# Shaping an antibody against collagen VII

An arginine projects from a loop at the heart of this binding site, offering a positive charge to pair with and a long side chain to lie against. It belongs to the target, a fibronectin type-III domain of the human collagen alpha-1(VII) chain. The binder is an antibody Fv, followed here through a ranked series of variants.

Target sequence: APRDLVLSEPSSQSLRVQWTAASGPVTGYKVQYTPLTGLGQPLPSERQEVNVPAGETSVRLRGLRPLTEYQVTVIALYANSIGEAVSGTARTTALE

Starting design: VH: QVQLVQSGAEVKKPGASVKVSCKASGYIFLLNDYNWMRQAPGQGLEWMGWIDPILGEKTYADKFQGRVTFTLDTSISTAYMELSRLRSDDTAVYYCARPIIKGQSRFLDKWGQGTLVTVSS VL: DVVMTQSPLSLPVTLGQPASISCRSSQSLLKKNGDSSLHWYLQKPGQSPQLLIYLVSKRAWGVPDRFSGSGSGTDFTLKISRVEAEDVGVYYCMQDAQDPATFGQGTKLEIK

That arginine is target Arg47. Antibody residues are labelled heavy or light, and numbering runs sequentially along each chain, without an antibody scheme. Every structure, and every verdict on whether binding rises, falls or holds, comes from computation rather than measurement. Each trial is built on and compared with the parent, the best design so far.

## Around the target's loops

Problem: What does tyrosine in place of heavy Arg106, in CDR-H3, do?

Solution: Predicted affinity decreases, and the parent stays. The arginine hydrogen-bonds to the backbone of target Pro44 and Arg47 and lies against both, as well as Ser45. Tyrosine has fewer hydrogen-bond donors, which may matter in this parent, but the variant cannot be placed reliably enough to tell.

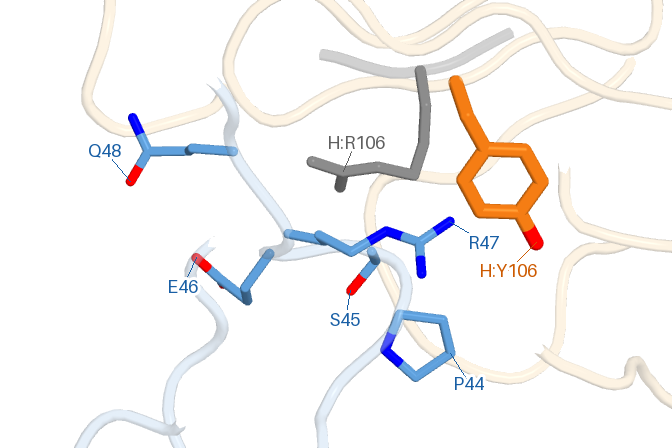
Tyrosine (orange) in place of heavy Arg106 (gray), with target Pro44 through Gln48 in blue. These views use one predicted model apiece and draw its polar contacts as dashes; only those that persist from model to model count as bonds in the text.

Problem: How does arginine fare in place of light Lys32, in CDR-L1?

Solution: Predicted affinity increases, and this variant becomes the parent. Lysine hydrogen-bonds to the backbone of target Leu64, while arginine reaches that of Gly63 too. Its broad guanidinium group is plausibly better at spanning neighbouring carbonyls.

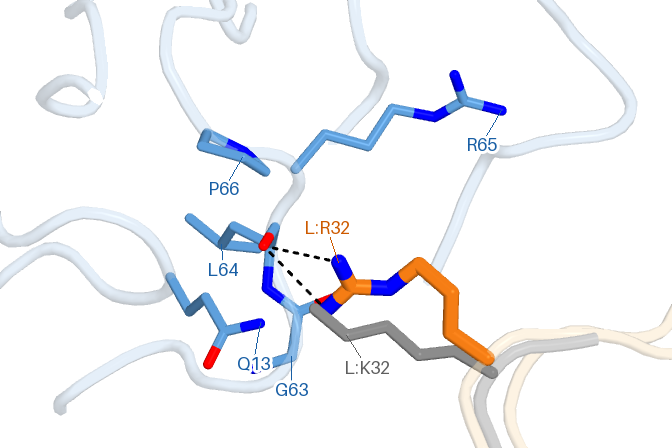
Arginine in place of light Lys32, near target Gly63, Leu64 and Arg65.

Problem: What follows from tyrosine in place of light Asp99, in CDR-L3?

Solution: A large decrease in predicted affinity rules it out. Aspartate nestles against target Pro44 and Ser45, hydrogen-bonding to both the backbone and side chain of the serine. The variant's pose is uncertain, but a bulky ring seems unlikely to reproduce that compact polar fit.

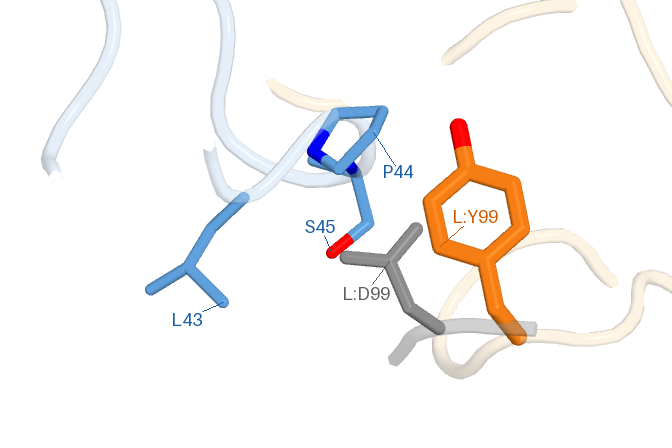
Tyrosine in place of light Asp99, beside target Leu43, Pro44 and Ser45.

## The strands beside the loops

Problem: Suppose we put leucine in place of heavy Ile28, in CDR-H1, and asparagine in place of heavy Gln104, in CDR-H3?

Solution: Predicted affinity decreases sharply, and neither is kept. In the parent, the isoleucine rests on target Asn80, Ser81 and Ile82, and the glutamine on target Gln48. Both substitutions preserve chemistry while altering shape or reach. With no dependable structure, neither can be singled out.

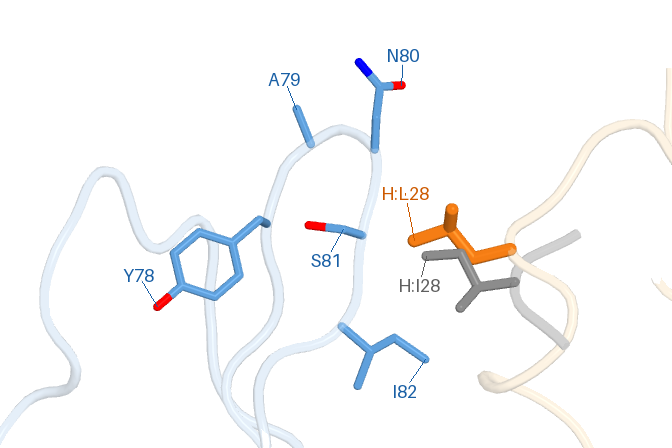
Leucine in place of heavy Ile28, near target Asn80, Ser81 and Ile82.

Problem: And threonine in place of heavy Glu57, in CDR-H2?

Solution: This increases predicted affinity and is carried forward. Glutamate hydrogen-bonds to target Gln71, whereas threonine only grazes Gln71 and Pro42. Heavy Asp33 also loses its salt bridge to target Arg47, so the contacts do not explain the gain.

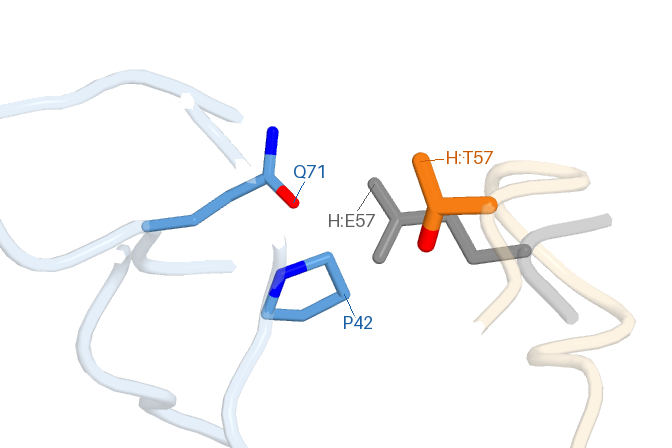
Threonine in place of heavy Glu57, with target Pro42 and Gln71.

## Target Arg47 and its surroundings

Problem: What happens with threonine in place of heavy Asp33 (CDR-H1), asparagine in place of heavy Asp52 (CDR-H2) and tyrosine in place of light Arg32?

Solution: Predicted affinity decreases greatly, so the parent stands. There, heavy Asp52 forms a salt bridge with target Arg47, heavy Asp33 brushes the same residue, and light Arg32 skims target Gln13, Gly63 and Leu64. Removing both negative charges beside the target arginine is a plausible cause, but the substitutions come together and yield no trustworthy pose.

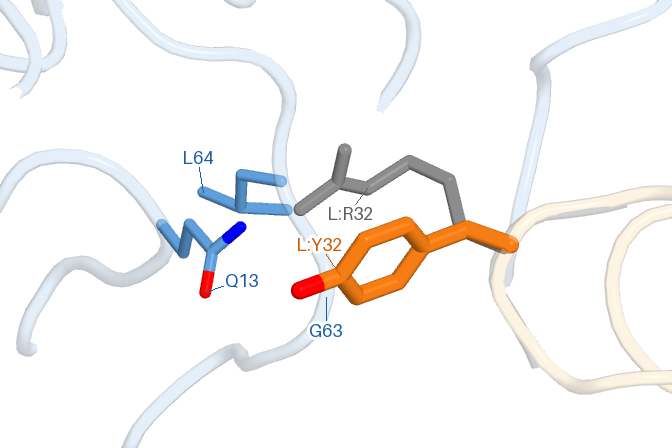
Tyrosine in place of light Arg32, laid onto the parent's pose near target Gln13, Gly63 and Leu64.

Problem: What if tyrosine in place of light Arg32 instead accompanies glutamine in place of heavy Ile101 (CDR-H3) and tyrosine in place of light Ala97 (CDR-L3)?

Solution: The decrease in predicted affinity is again large, and all are dropped. The parent's isoleucine lies against target Arg47 and Glu49, and its alanine just reaches target Ser45 and Glu46. Lost packing or crowding could be responsible, though the variant's placement is unresolved. Light Tyr32 is common to both trials but never tested alone.

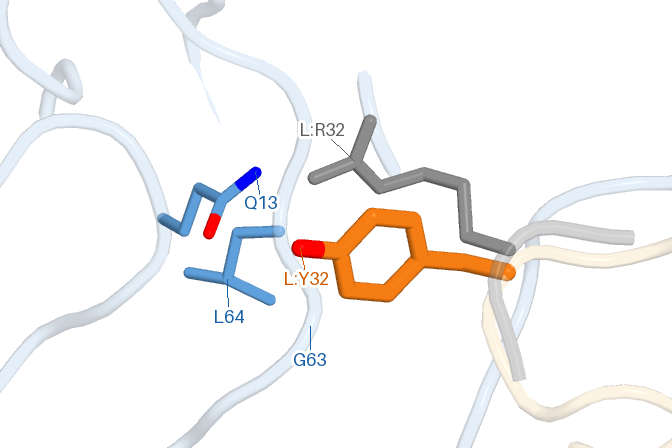
Tyrosine in place of light Arg32 in this variant, overlaid on the parent's pose beside target Gln13, Gly63 and Leu64.

Problem: What comes of threonine in place of light Asp96, in CDR-L3?

Solution: An increase in predicted affinity makes this the parent. Either side chain makes only glancing contact with target Ser45. Elsewhere, heavy Asp33 regains its salt bridge to target Arg47, and light Arg32 forms one with target Glu46. The benefit may be indirect, from removing a negative charge near that glutamate.

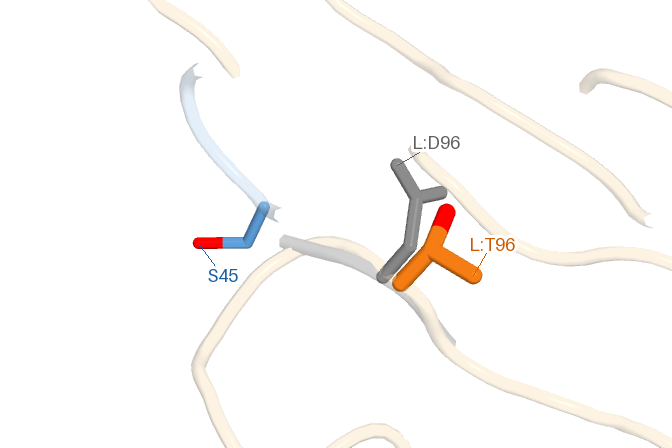
Threonine in place of light Asp96, beside target Ser45.

## The heavy chain's rim

Problem: How does CDR-H3 respond to serine in place of heavy Gly103?

Solution: Predicted affinity decreases steeply, and glycine stays. It scarcely meets target Gln48, and the variant has no reliable pose, so the contacts offer no explanation.

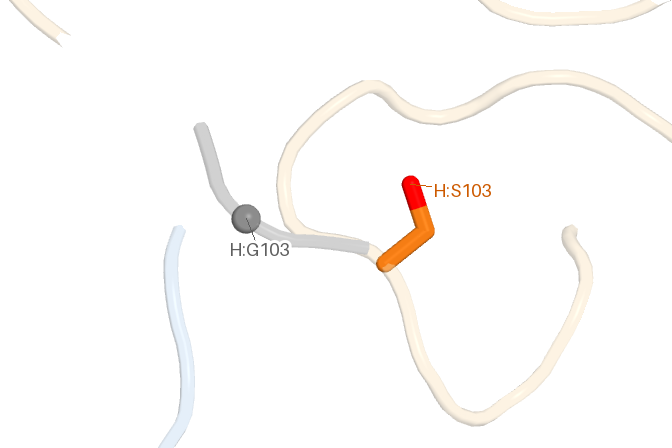
Serine in place of heavy Gly103, laid onto the parent's pose, with no target residue close enough to draw.

Problem: What about tyrosine in place of heavy Ile28?

Solution: It brings a large decrease in predicted affinity and is set aside. Tyrosine still meets target Ser81 and Ile82 but gives up Asn80, while heavy Leu31 loses its packing against target Lys30, Ile75 and Leu77. The larger ring may shift CDR-H1, costing a neighbour its hold on the strands.

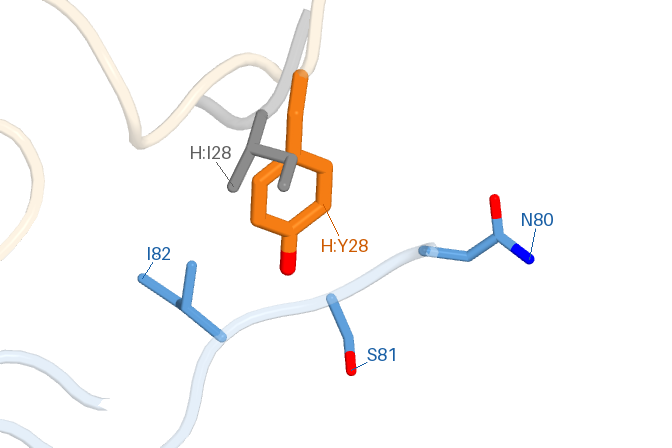
Tyrosine in place of heavy Ile28, with target Asn80, Ser81 and Ile82.

## Along the target from Pro42 to Gln48

Problem: What results from tyrosine in place of heavy Trp50 (CDR-H2) with alanine in place of heavy Pro99 (CDR-H3)?

Solution: Predicted affinity increases, and both enter the parent. Tyrosine retains the tryptophan's contacts with target Pro42 and Pro44, but not Arg47. Heavy position 99 has no consistent contact before or after. Heavy Asp33 gains packing against target Arg47, and heavy Ile101 against target Gln48. Light Arg32 loses its salt bridge to target Glu46 but escapes the like charge of target Arg65. Neither substitution can take sole credit.

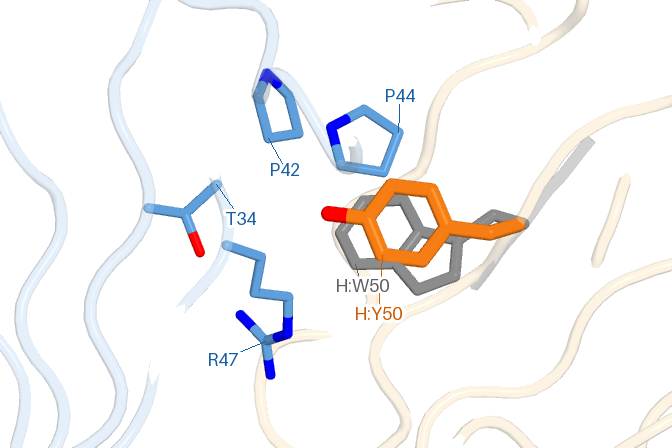
Tyrosine in place of heavy Trp50, near target Pro42, Pro44 and Arg47.

Problem: Where do aspartate in place of light Lys31 (CDR-L1) and isoleucine in place of light Thr96 lead?

Solution: Predicted affinity decreases markedly, and the pair is discarded. The lysine hydrogen-bonds to the backbone of target Ser45 and forms a salt bridge with Glu46, while the threonine grazes Ser45. Aspartate could repel that glutamate, but the pose is uncertain and isoleucine may contribute.

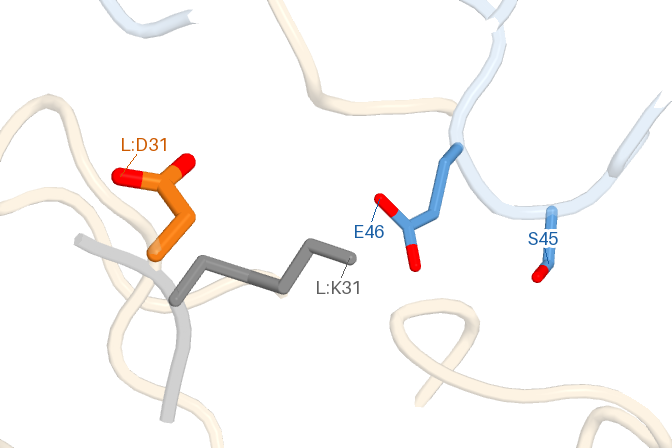
Aspartate in place of light Lys31, with target Ser45 and Glu46.

Problem: How does tyrosine in place of heavy Arg106 fare in the present parent?

Solution: Predicted affinity decreases sharply, so arginine remains. Here it rests only on target Pro44, and tyrosine adds Ser45. Heavy Ile28 also gains target Asn80, but heavy Leu31 loses target Ile75 and heavy Tyr50 loses target Pro42. Those losses may outweigh the gains.

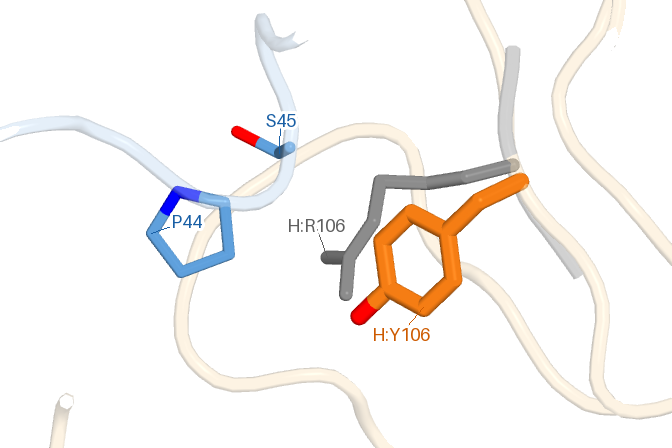
Tyrosine in place of heavy Arg106, beside target Pro44 and Ser45.

Problem: What happens with tryptophan in place of heavy Tyr50, glutamate in place of heavy Asp52 and tyrosine in place of heavy Arg106?

Solution: Together they increase predicted affinity, and all are kept. Tryptophan adds target Arg47 to the contacts with Pro42 and Pro44. Glutamate lies against Arg47 where aspartate formed a salt bridge, and the new tyrosine again covers Pro44 and Ser45. Heavy Ile54, Leu55 and Thr57 gain packing against target Thr73, Ser87 and Pro42, respectively. Since heavy Tyr106 alone is harmful in this parent, the CDR-H2 pair appears to accommodate or offset it, though their separate shares are unknown.

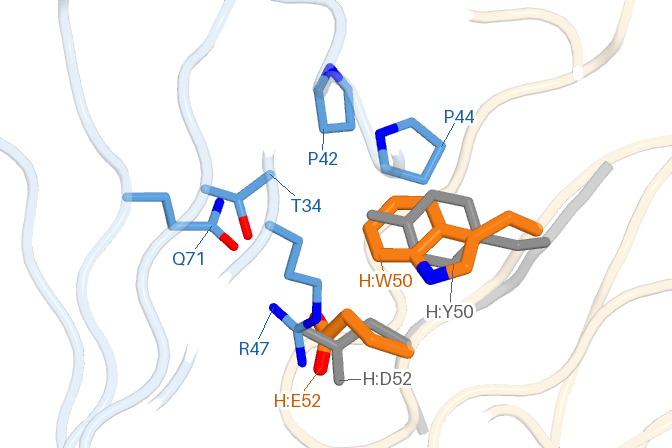
Tryptophan in place of heavy Tyr50 and glutamate in place of heavy Asp52, near target Pro42, Pro44 and Arg47.

Problem: What does aspartate do in place of heavy Gly103?

Solution: Predicted affinity is about unchanged, and the parent stays. Glycine brushes target Gln48, while aspartate makes no lasting contact. Glycine therefore seems dispensable in this parent, and the earlier serine result remains unexplained.

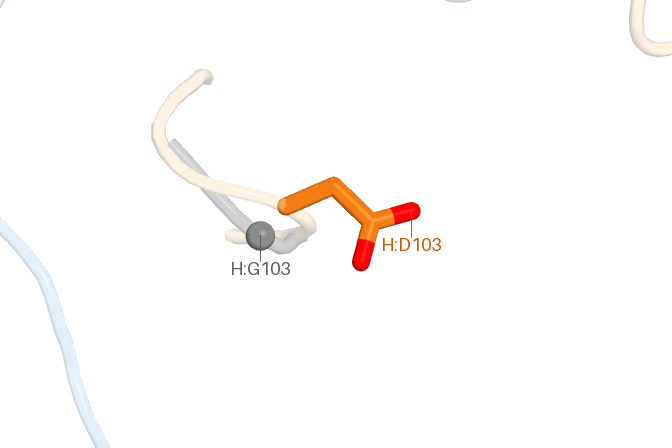
Aspartate in place of heavy Gly103, with no target residue near enough to show.

Problem: And arginine in place of light Lys31?

Solution: Predicted affinity holds roughly level, so lysine is retained. Both hydrogen-bond to the backbone of target Ser45, and arginine adds a salt bridge to Glu46. Such a bridge may gain little more than it costs to strip water from the charges.

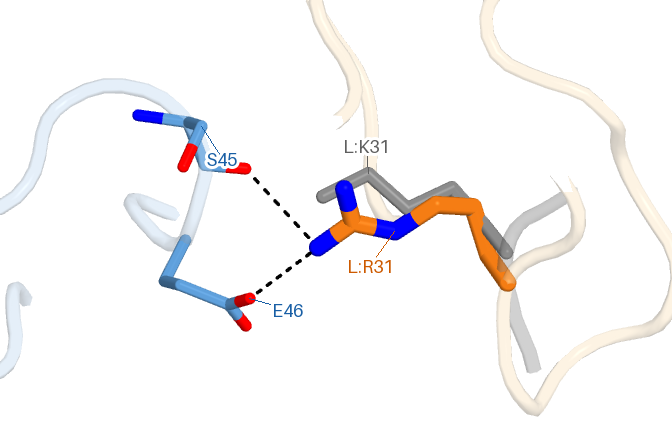
Arginine in place of light Lys31, beside target Ser45 and Glu46.

## The interface as a whole

The best design carries heavy Glu52, Thr57, Ala99 and Tyr106 with light Arg32 and Thr96, while heavy Trp50 is as it began. Its interface is confidently modelled, and its predicted affinity is far above that of the start.

Final design: VH: QVQLVQSGAEVKKPGASVKVSCKASGYIFLLNDYNWMRQAPGQGLEWMGWIEPILGTKTYADKFQGRVTFTLDTSISTAYMELSRLRSDDTAVYYCARAIIKGQSYFLDKWGQGTLVTVSS VL: DVVMTQSPLSLPVTLGQPASISCRSSQSLLKRNGDSSLHWYLQKPGQSPQLLIYLVSKRAWGVPDRFSGSGSGTDFTLKISRVEAEDVGVYYCMQTAQDPATFGQGTKLEIK

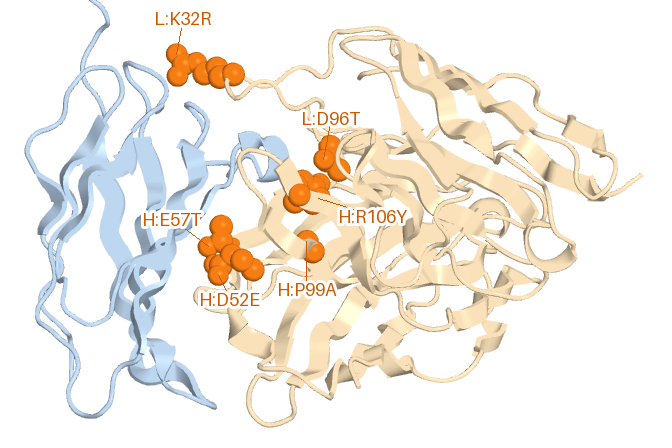
The final complex, with the target pale blue, the binder pale orange and side chains that differ from the start as orange spheres.

What, then, does this target want? Around target Arg47, the predictions favor a mix of charge and packing: an acidic heavy Asp33 for the salt bridge, with heavy Trp50, Glu52 and Ile101 lying against the arginine. At target Ser45 they favor a compact hydrogen-bonding partner, light Asp99, and either lysine or arginine at light position 31. Arginine at light position 32 suits the backbone near target Gly63.

Across the target strands bearing Ile75, Leu77 and Ile82, the predictions favor aliphatic side chains, supplied by heavy Ile28, Leu30, Leu31, Ile54 and Leu55. At heavy position 57 and light position 96, they prefer a small neutral threonine to an acid.

They disfavor tyrosine at heavy position 28 or light position 99, and serine at heavy position 103. Less certainly, since the evidence comes from combined substitutions, they argue against neutralizing the acids beside target Arg47 or placing an acid at light position 31. They support tyrosine at heavy position 106 only in the company of heavy Trp50 and Glu52.